A helical minibinder against a grass Myb/SANT-like domain

A tyrosine on one of the target's helices offered a binder two things at once: an aromatic ring to lie against and a hydroxyl for hydrogen bonding. The target was a Myb/SANT-like domain-containing protein from the grass family, Poaceae. All structures here were modelled, and every effect on binding is a prediction, not a measurement.

Target sequence: MEKDRQERSGKKGLSPKKGSSPRKGRKNRANWTNGQTSFLVSMMKDYADAAKYRGQNGWTKEGWNNMVTCLNAKYDGANFTVQQLKDREQRLKKDHSSVKAVVSKSGFGWNPEKGVPTAPDEKWEELPPTLQKWRYKSFPYYDDLYEIYEAP

Starting binder, 90 residues: MSEEVEKLYELFKDIFNKTDDSKKMLKEANKAVEKIAKKHKLSKKYTKRPKRDVKVYVELKKIGELDDDDKRVITIAIAEIIVEIIKEQQ

Predicted starting complex, target first:
Amino acid sequence: MEKDRQERSGKKGLSPKKGSSPRKGRKNRANWTNGQTSFLVSMMKDYADAAKYRGQNGWTKEGWNNMVTCLNAKYDGANFTVQQLKDREQRLKKDHSSVKAVVSKSGFGWNPEKGVPTAPDEKWEELPPTLQKWRYKSFPYYDDLYEIYEAP
Amino acid sequence: MSEEVEKLYELFKDIFNKTDDSKKMLKEANKAVEKIAKKHKLSKKYTKRPKRDVKVYVELKKIGELDDDDKRVITIAIAEIIVEIIKEQQ
């Protein structure tokens, strides 16, 4: 059964057995570093007002292509796809909406330096569990994403 | 993280990883909170705050909204509040 083992010169993708790295994780939320996410958010912020890169219903094809190119150039070997950026942006948008729901409630403030909502214990306890998660973790992208998603 | 917090962190991490059944997970974690409280002669009212954090963990996992970072930070919070209560009430 090894006859197909004969490499056809320049054979990308043929028998990619050595392509299996010890890290089997897909490039999902767990595989994005904070630096990579911050860079994505910075590009989104830089491009937010450019009609070439952002249309009425989100980022244009050219916008996504430019962002994925820049991200992969900065982080050699990362090999993100446009779909992976779209998935990450969808998660950022979801998390932003969740944090906004918390900080918009009576009794809640926002600490921009720590990237966390602030409130007395009893206010937190009134929230559903999905919103209470922000009691335990920061969302440092909130202010930048607010400029992107909530600006006129 | 203190040695006490680390020991409780590992205890709750193991409980949370042992099963995907939300009801069993909640039951076992709450039982662990109660056992620790009884060991340290704490009245049942002091179990309320740790059990609240346990419930947040379990509900987030049940609906698929608990990533690896969420697991870590909430489990640490459970361990920390238990140690804090023990120190303040002892």

The binder met that tyrosine, Tyr136, with its third and fourth helices. Each variant was compared with the reference, the best design up to that point.

The first variant changed binder isoleucine 74, which rested against target Tyr136, to methionine. This likely left complex formation unaffected. Met74 kept the ring contact, while binder Asp70 gained a salt bridge to target Arg91 and binder Val56 lost touch with Tyr136. The mutation was not kept.

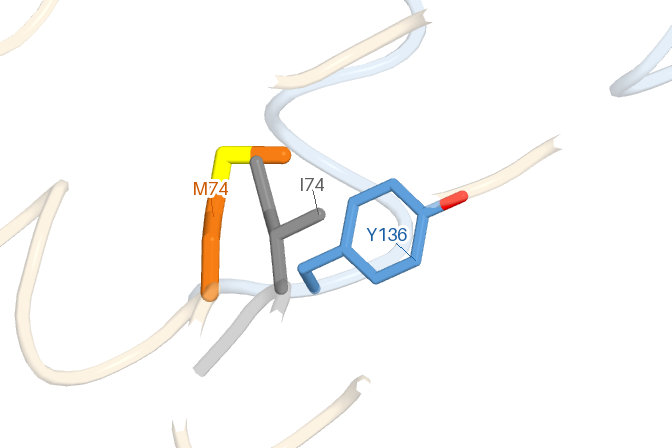
Isoleucine 74 to methionine beside target Tyr136, with the old side chain gray, the new one orange and target residues blue. The close-ups each come from a single predicted structure, whose polar contacts are dashed; the text goes by what most predictions agree on, which may be fewer bonds.

Next came arginine 49 to tyrosine, aspartate 53 to leucine and valine 73 to isoleucine. Arg49 had no steady partner, Asp53 hydrogen-bonded to target Tyr136, and Val73 touched target Lys137. Grafting these onto the reference loosened its predicted grip. The binder shifted, and its Val56 and Ile74 left Tyr136. Leucine cannot make the hydrogen bond, a plausible but unisolated cause.

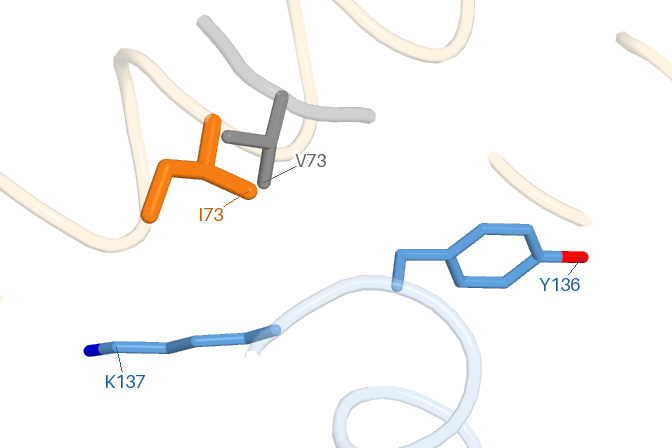
Valine 73 to isoleucine, with target Tyr136 and Lys137.

Leucine 60 to phenylalanine was paired with aspartate 70 to asparagine. Leu60 lay against target Pro129, and Asp70 formed salt bridges with target Lys133 and Lys137. Predicted association deteriorated sharply, and no reliable pose emerged. Either the added bulk or the lost charge could have been responsible.

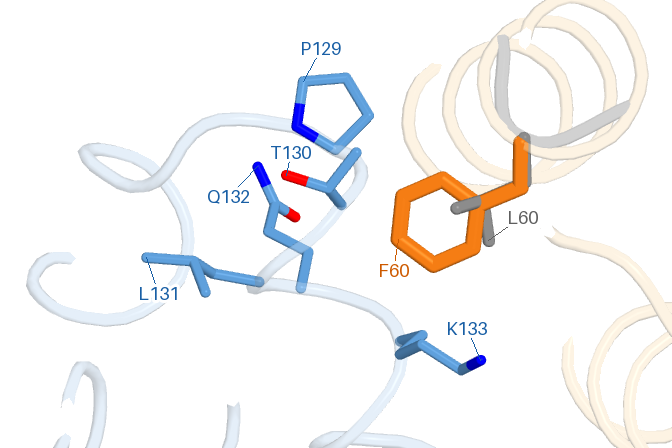
Leucine 60 to phenylalanine, overlaid on the reference pose near target Pro129 and Lys133.

Another variant combined arginine 49 to threonine, at a position without a steady contact, and leucine 60 to aspartate, opposite target Pro129. Its computed affinity came out far behind, with the binder's placement uncertain. A carboxylate probably suited the nonpolar proline ring poorly, though it was not tested alone.

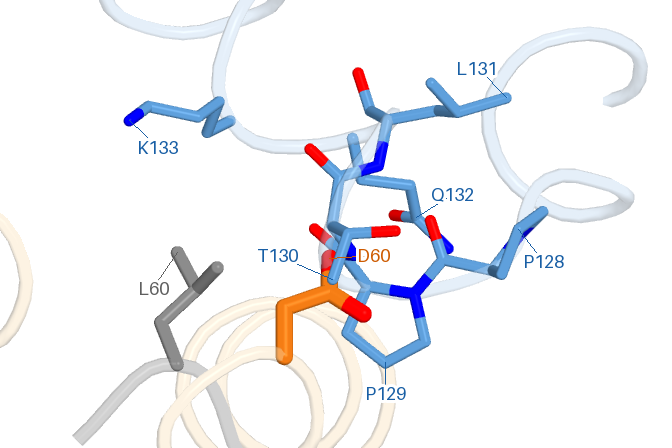
Leucine 60 to aspartate, overlaid on the reference pose near target Pro129 and Thr130.

Valine 56 to phenylalanine came with glutamate 59 to lysine. Val56 touched target Gln132 and Tyr136, and Glu59 touched Pro129. Together they likely made little difference to complex formation. Phe56 additionally reached Pro129 and Lys133, and Lys59 stayed on Pro129, but the binder moved and its Arg52 stopped packing against target Glu125. Gains and losses may have cancelled, and the reference stood.

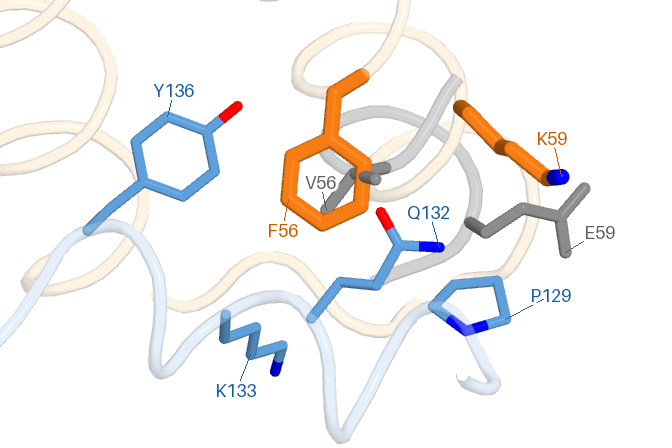
Valine 56 to phenylalanine and glutamate 59 to lysine, with target Pro129, Gln132, Lys133 and Tyr136.

Aspartate 53 to asparagine and isoleucine 74 to methionine altered two neighbors of target Tyr136. Adding them weakened the modelled grip. Asn53 retained the hydrogen bond, and the other contacts changed as they had with Met74 alone. Since that mutation had been neutral, suspicion fell on Asn53, perhaps because an amide accepts hydrogen bonds less strongly than a carboxylate.

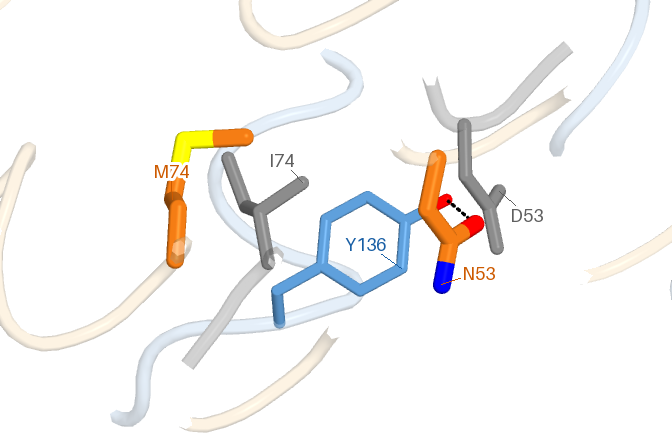
Aspartate 53 to asparagine and isoleucine 74 to methionine around target Tyr136.

Glutamate 6 to arginine and serine 22 to alanine, both away from the interface, accompanied arginine 52 to methionine. Arg52 formed a salt bridge with target Glu125 but also sat near the positive target Arg135. Predicted association improved, and this variant became the reference. Met52 lay against Glu125, and binder Arg49 settled against Arg135. Relief of repulsion at position 52 may have helped, but the distant mutations could also have contributed.

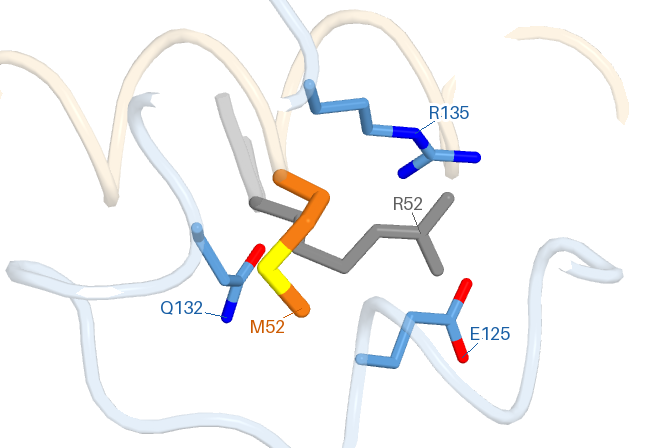
Arginine 52 to methionine, with target Glu125, Gln132 and Arg135.

Alanine 77, which touched target Tyr136, was changed to tryptophan. The variant's predicted affinity fell behind that of the reference. Trp77 still met the tyrosine, but binder Arg49 lost its packing on target Arg135. The indole was probably too large to fit without disturbing its surroundings.

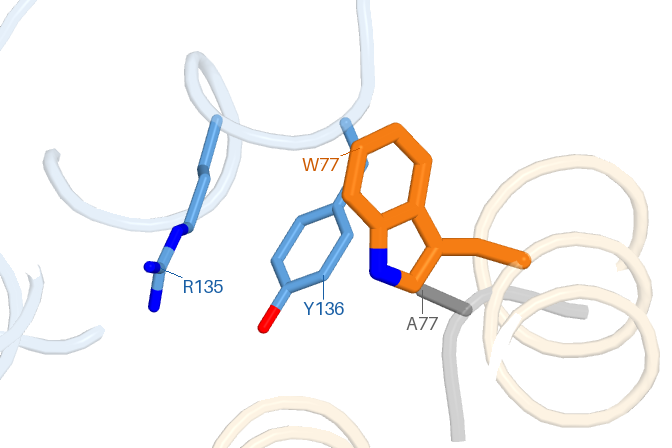
Alanine 77 to tryptophan beside target Arg135 and Tyr136.

Arginine 49 to aspartate, methionine 52 to tyrosine and valine 56 to tyrosine were made together. The original residues touched, respectively, target Arg135, Glu125, and Gln132 with Tyr136. The set likely disfavored complex formation strongly. No dependable arrangement was found, so crowding by the new rings remained only a guess.

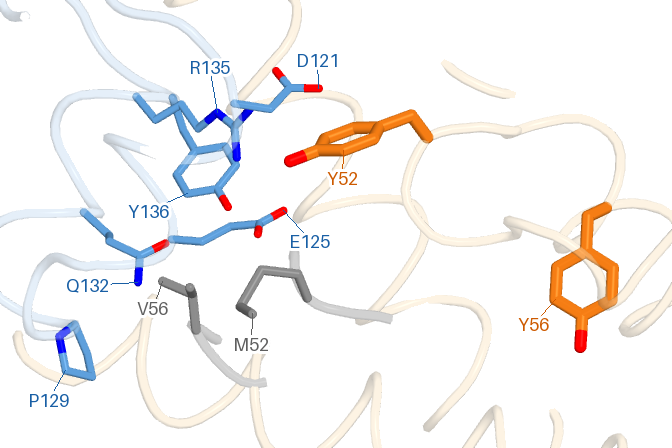
Valine 56 and methionine 52 to tyrosine, overlaid on the reference pose near target Glu125, Gln132 and Tyr136.

Isoleucine 74 to methionine, opposite target Tyr136, was then tried in the current reference. It tightened the predicted grip and was carried forward. Met74 held the ring contact, binder Ile81 joined it there, and binder Leu60 reached target Lys133. The flexible side chain may have let the surfaces settle closer. Its earlier neutrality suggested that the benefit depended on the surrounding sequence.

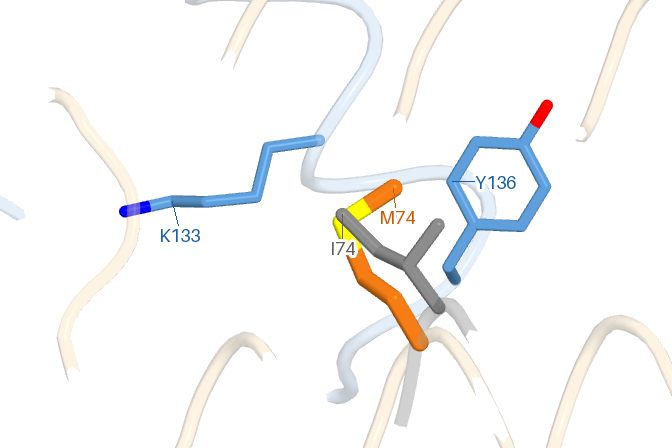
Isoleucine 74 to methionine, with target Lys133 and Tyr136.

The next variant carried aspartate 53 to glutamate, isoleucine 63 to glutamine and valine 73 to glutamine. Asp53 bonded to target Tyr136, Ile63 grazed Thr130, and Val73 leaned on Lys137. Modelled association worsened greatly, leaving no trustworthy pose. A longer acid might have misplaced the hydrogen bond, or the glutamines might have spoiled nonpolar packing.

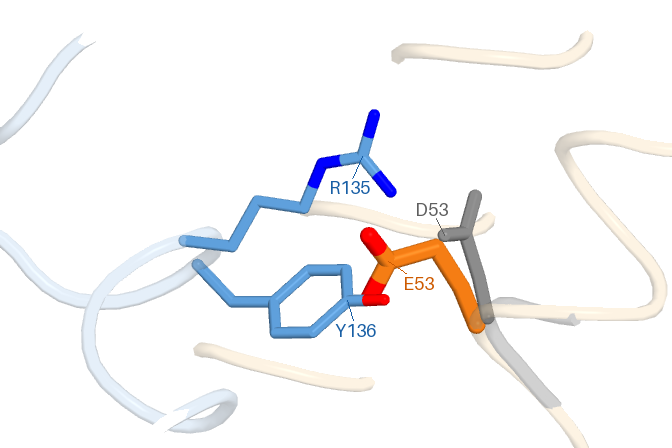
Aspartate 53 to glutamate, overlaid on the reference pose near target Arg135 and Tyr136.

Methionine 52 to aspartate was combined with valine 56 to alanine and glutamate 59 to phenylalanine. Met52 by now only brushed target Glu125, Val56 touched Gln132 and Tyr136, and Glu59 touched Pro129. Computed affinity trailed far behind. Asp52 put a negative charge beside Glu125, and Ala56 no longer reached Tyr136. Phe59 stayed on Pro129 and binder Arg49 paired with target Asp121, but binder Leu60 left Pro129 and Ile81 left Tyr136. Repulsion and lost packing probably both mattered.

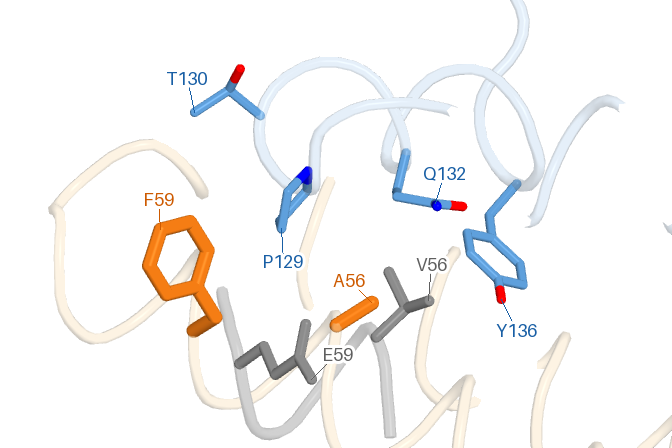
Valine 56 to alanine and glutamate 59 to phenylalanine, with target Pro129, Gln132 and Tyr136.

Methionine 52 to lysine, at the light contact with target Glu125, came with glutamate 84 to aspartate, which had no steady partner. The pair likely favored complex formation and entered the reference. Lys52 packed against Glu125 and restored the salt bridge, without the close approach to Arg135 that arginine had made. This was the likelier explanation, although Asp84 was not tested separately.

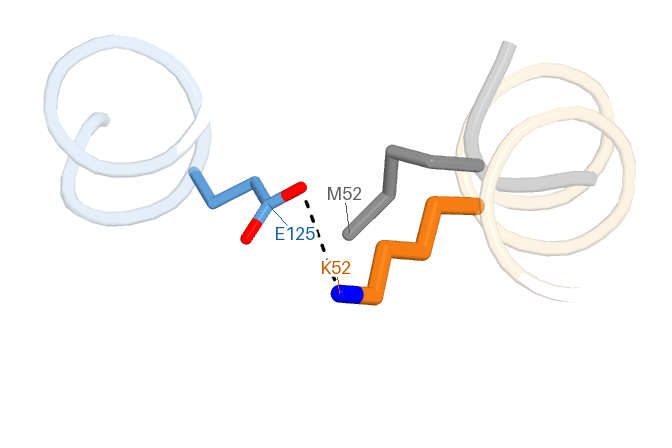
Methionine 52 to lysine beside target Glu125.

Arginine 49 to tyrosine, glutamate 65 to glutamine and valine 73 to serine followed. Arg49 and Glu65 formed salt bridges with target Asp121 and Lys94, respectively, and Val73 touched Lys137. These mutations greatly loosened the predicted grip. Tyr49 found no steady partner, while Gln65 and Ser73 only skimmed the target. Binder Val56 and Ile81 left Tyr136, and Asp70 lost Arg91. Removing charge pairs and packing together probably unsettled the whole interface.

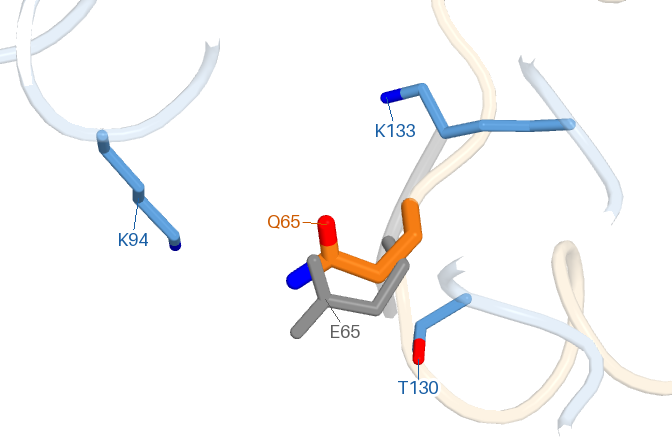
Glutamate 65 to glutamine, with target Lys94, Thr130 and Lys133.

Methionine 74 to asparagine and alanine 77 to leucine both replaced residues lying against target Tyr136. Predicted association declined steeply, and the binder could not be placed with confidence. Asparagine may have been too polar for the ring, or leucine too large, as tryptophan had seemed to be.

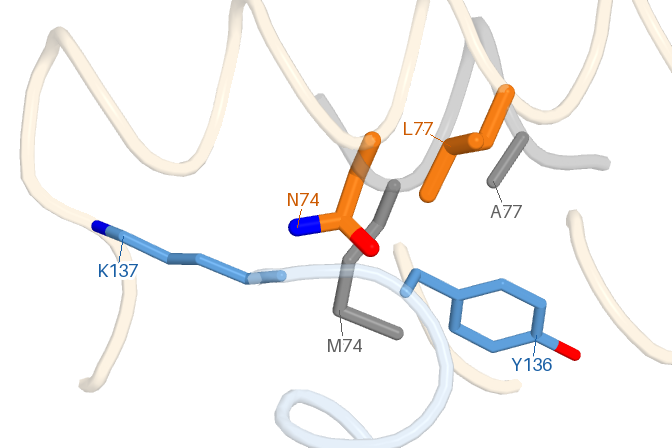
Alanine 77 to leucine and methionine 74 to asparagine, overlaid on the reference pose near target Tyr136 and Lys137.

Valine 56, in contact with target Gln132 and Tyr136, was changed to serine. Modelled affinity came out far behind the reference. Ser56 kept only Gln132, while binder Ile81 lost Tyr136 and Arg49 stopped packing on target Arg135. This single mutation suggested that nonpolar bulk at position 56 supported contacts well beyond its own.

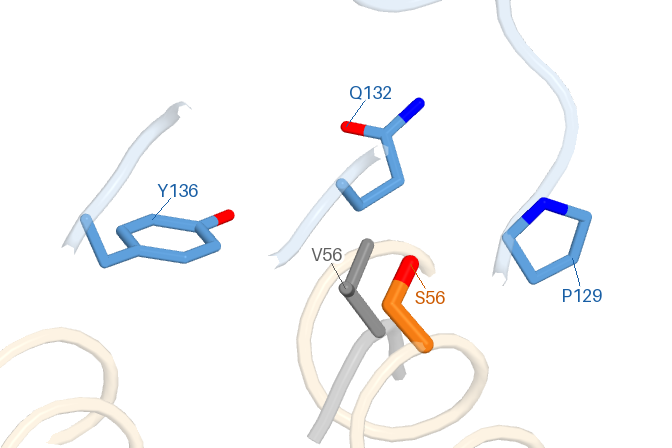
Valine 56 to serine, with target Pro129, Gln132 and Tyr136.

Leucine 60 to phenylalanine was joined by glutamate 65 to aspartate and isoleucine 81 to valine. Leu60 touched target Pro129, Thr130 and Lys133, Glu65 paired with Lys94, and Ile81 touched Tyr136. The combination likely disfavored complex formation heavily and gave no credible pose. Phe60 had now featured in two such variants, hinting at crowding, but the shortened side chains might also have fallen short of their partners.

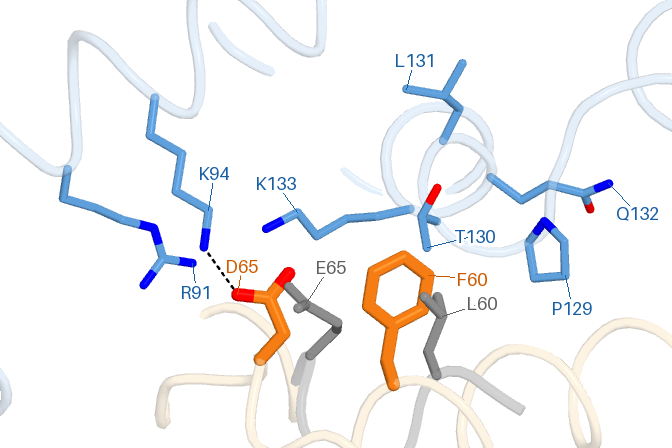
Leucine 60 to phenylalanine and glutamate 65 to aspartate, overlaid on the reference pose near target Lys94, Pro129 and Lys133.

The best design overall differed from the start by Arg6, Ala22, Lys52, Met74 and Asp84. It was predicted to bind far better, with a confidently modelled interface.

Final sequence: MSEEVRKLYELFKDIFNKTDDAKKMLKEANKAVEKIAKKHKLSKKYTKRPKKDVKVYVELKKIGELDDDDKRVMTIAIAEIIVDIIKEQQ

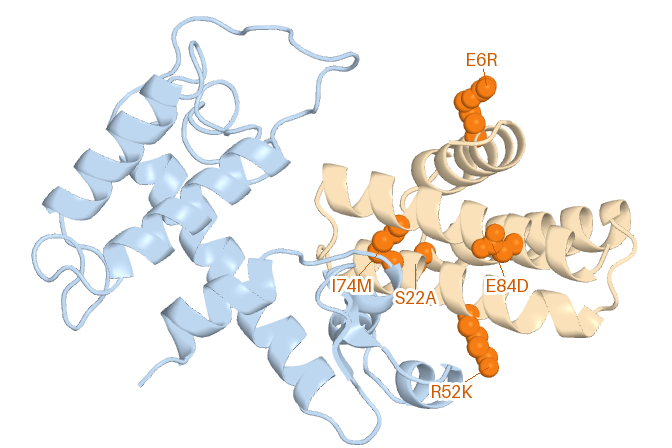
The final complex, with the target pale blue, the binder pale orange and side chains that differ from the start as orange spheres.

The predictions favored a binder that surrounded target Tyr136 with nonpolar side chains: valine at 56, methionine at 74, a small alanine at 77 and isoleucine at 81, with Asp53 supplying a hydrogen bond. Binder Leu60 covered the patch around target Pro129, and Val73 rested on target Lys137. Complementary charges bordered this core. Binder Glu65, Asp67, Asp69 and Asp70 faced target Lys94, Arg91, Lys137 and Lys133, while binder Arg49 and Lys52 met target Asp121 and Glu125.

The clearest things to avoid were a small polar residue at 56, a bulky one at 77 and the loss of aspartate at 53. On evidence from combined mutations only, the predictions also disfavored an acid at 52, an acid or aromatic ring at 60, polar residues at 73 or 74, and neutralizing the acidic border.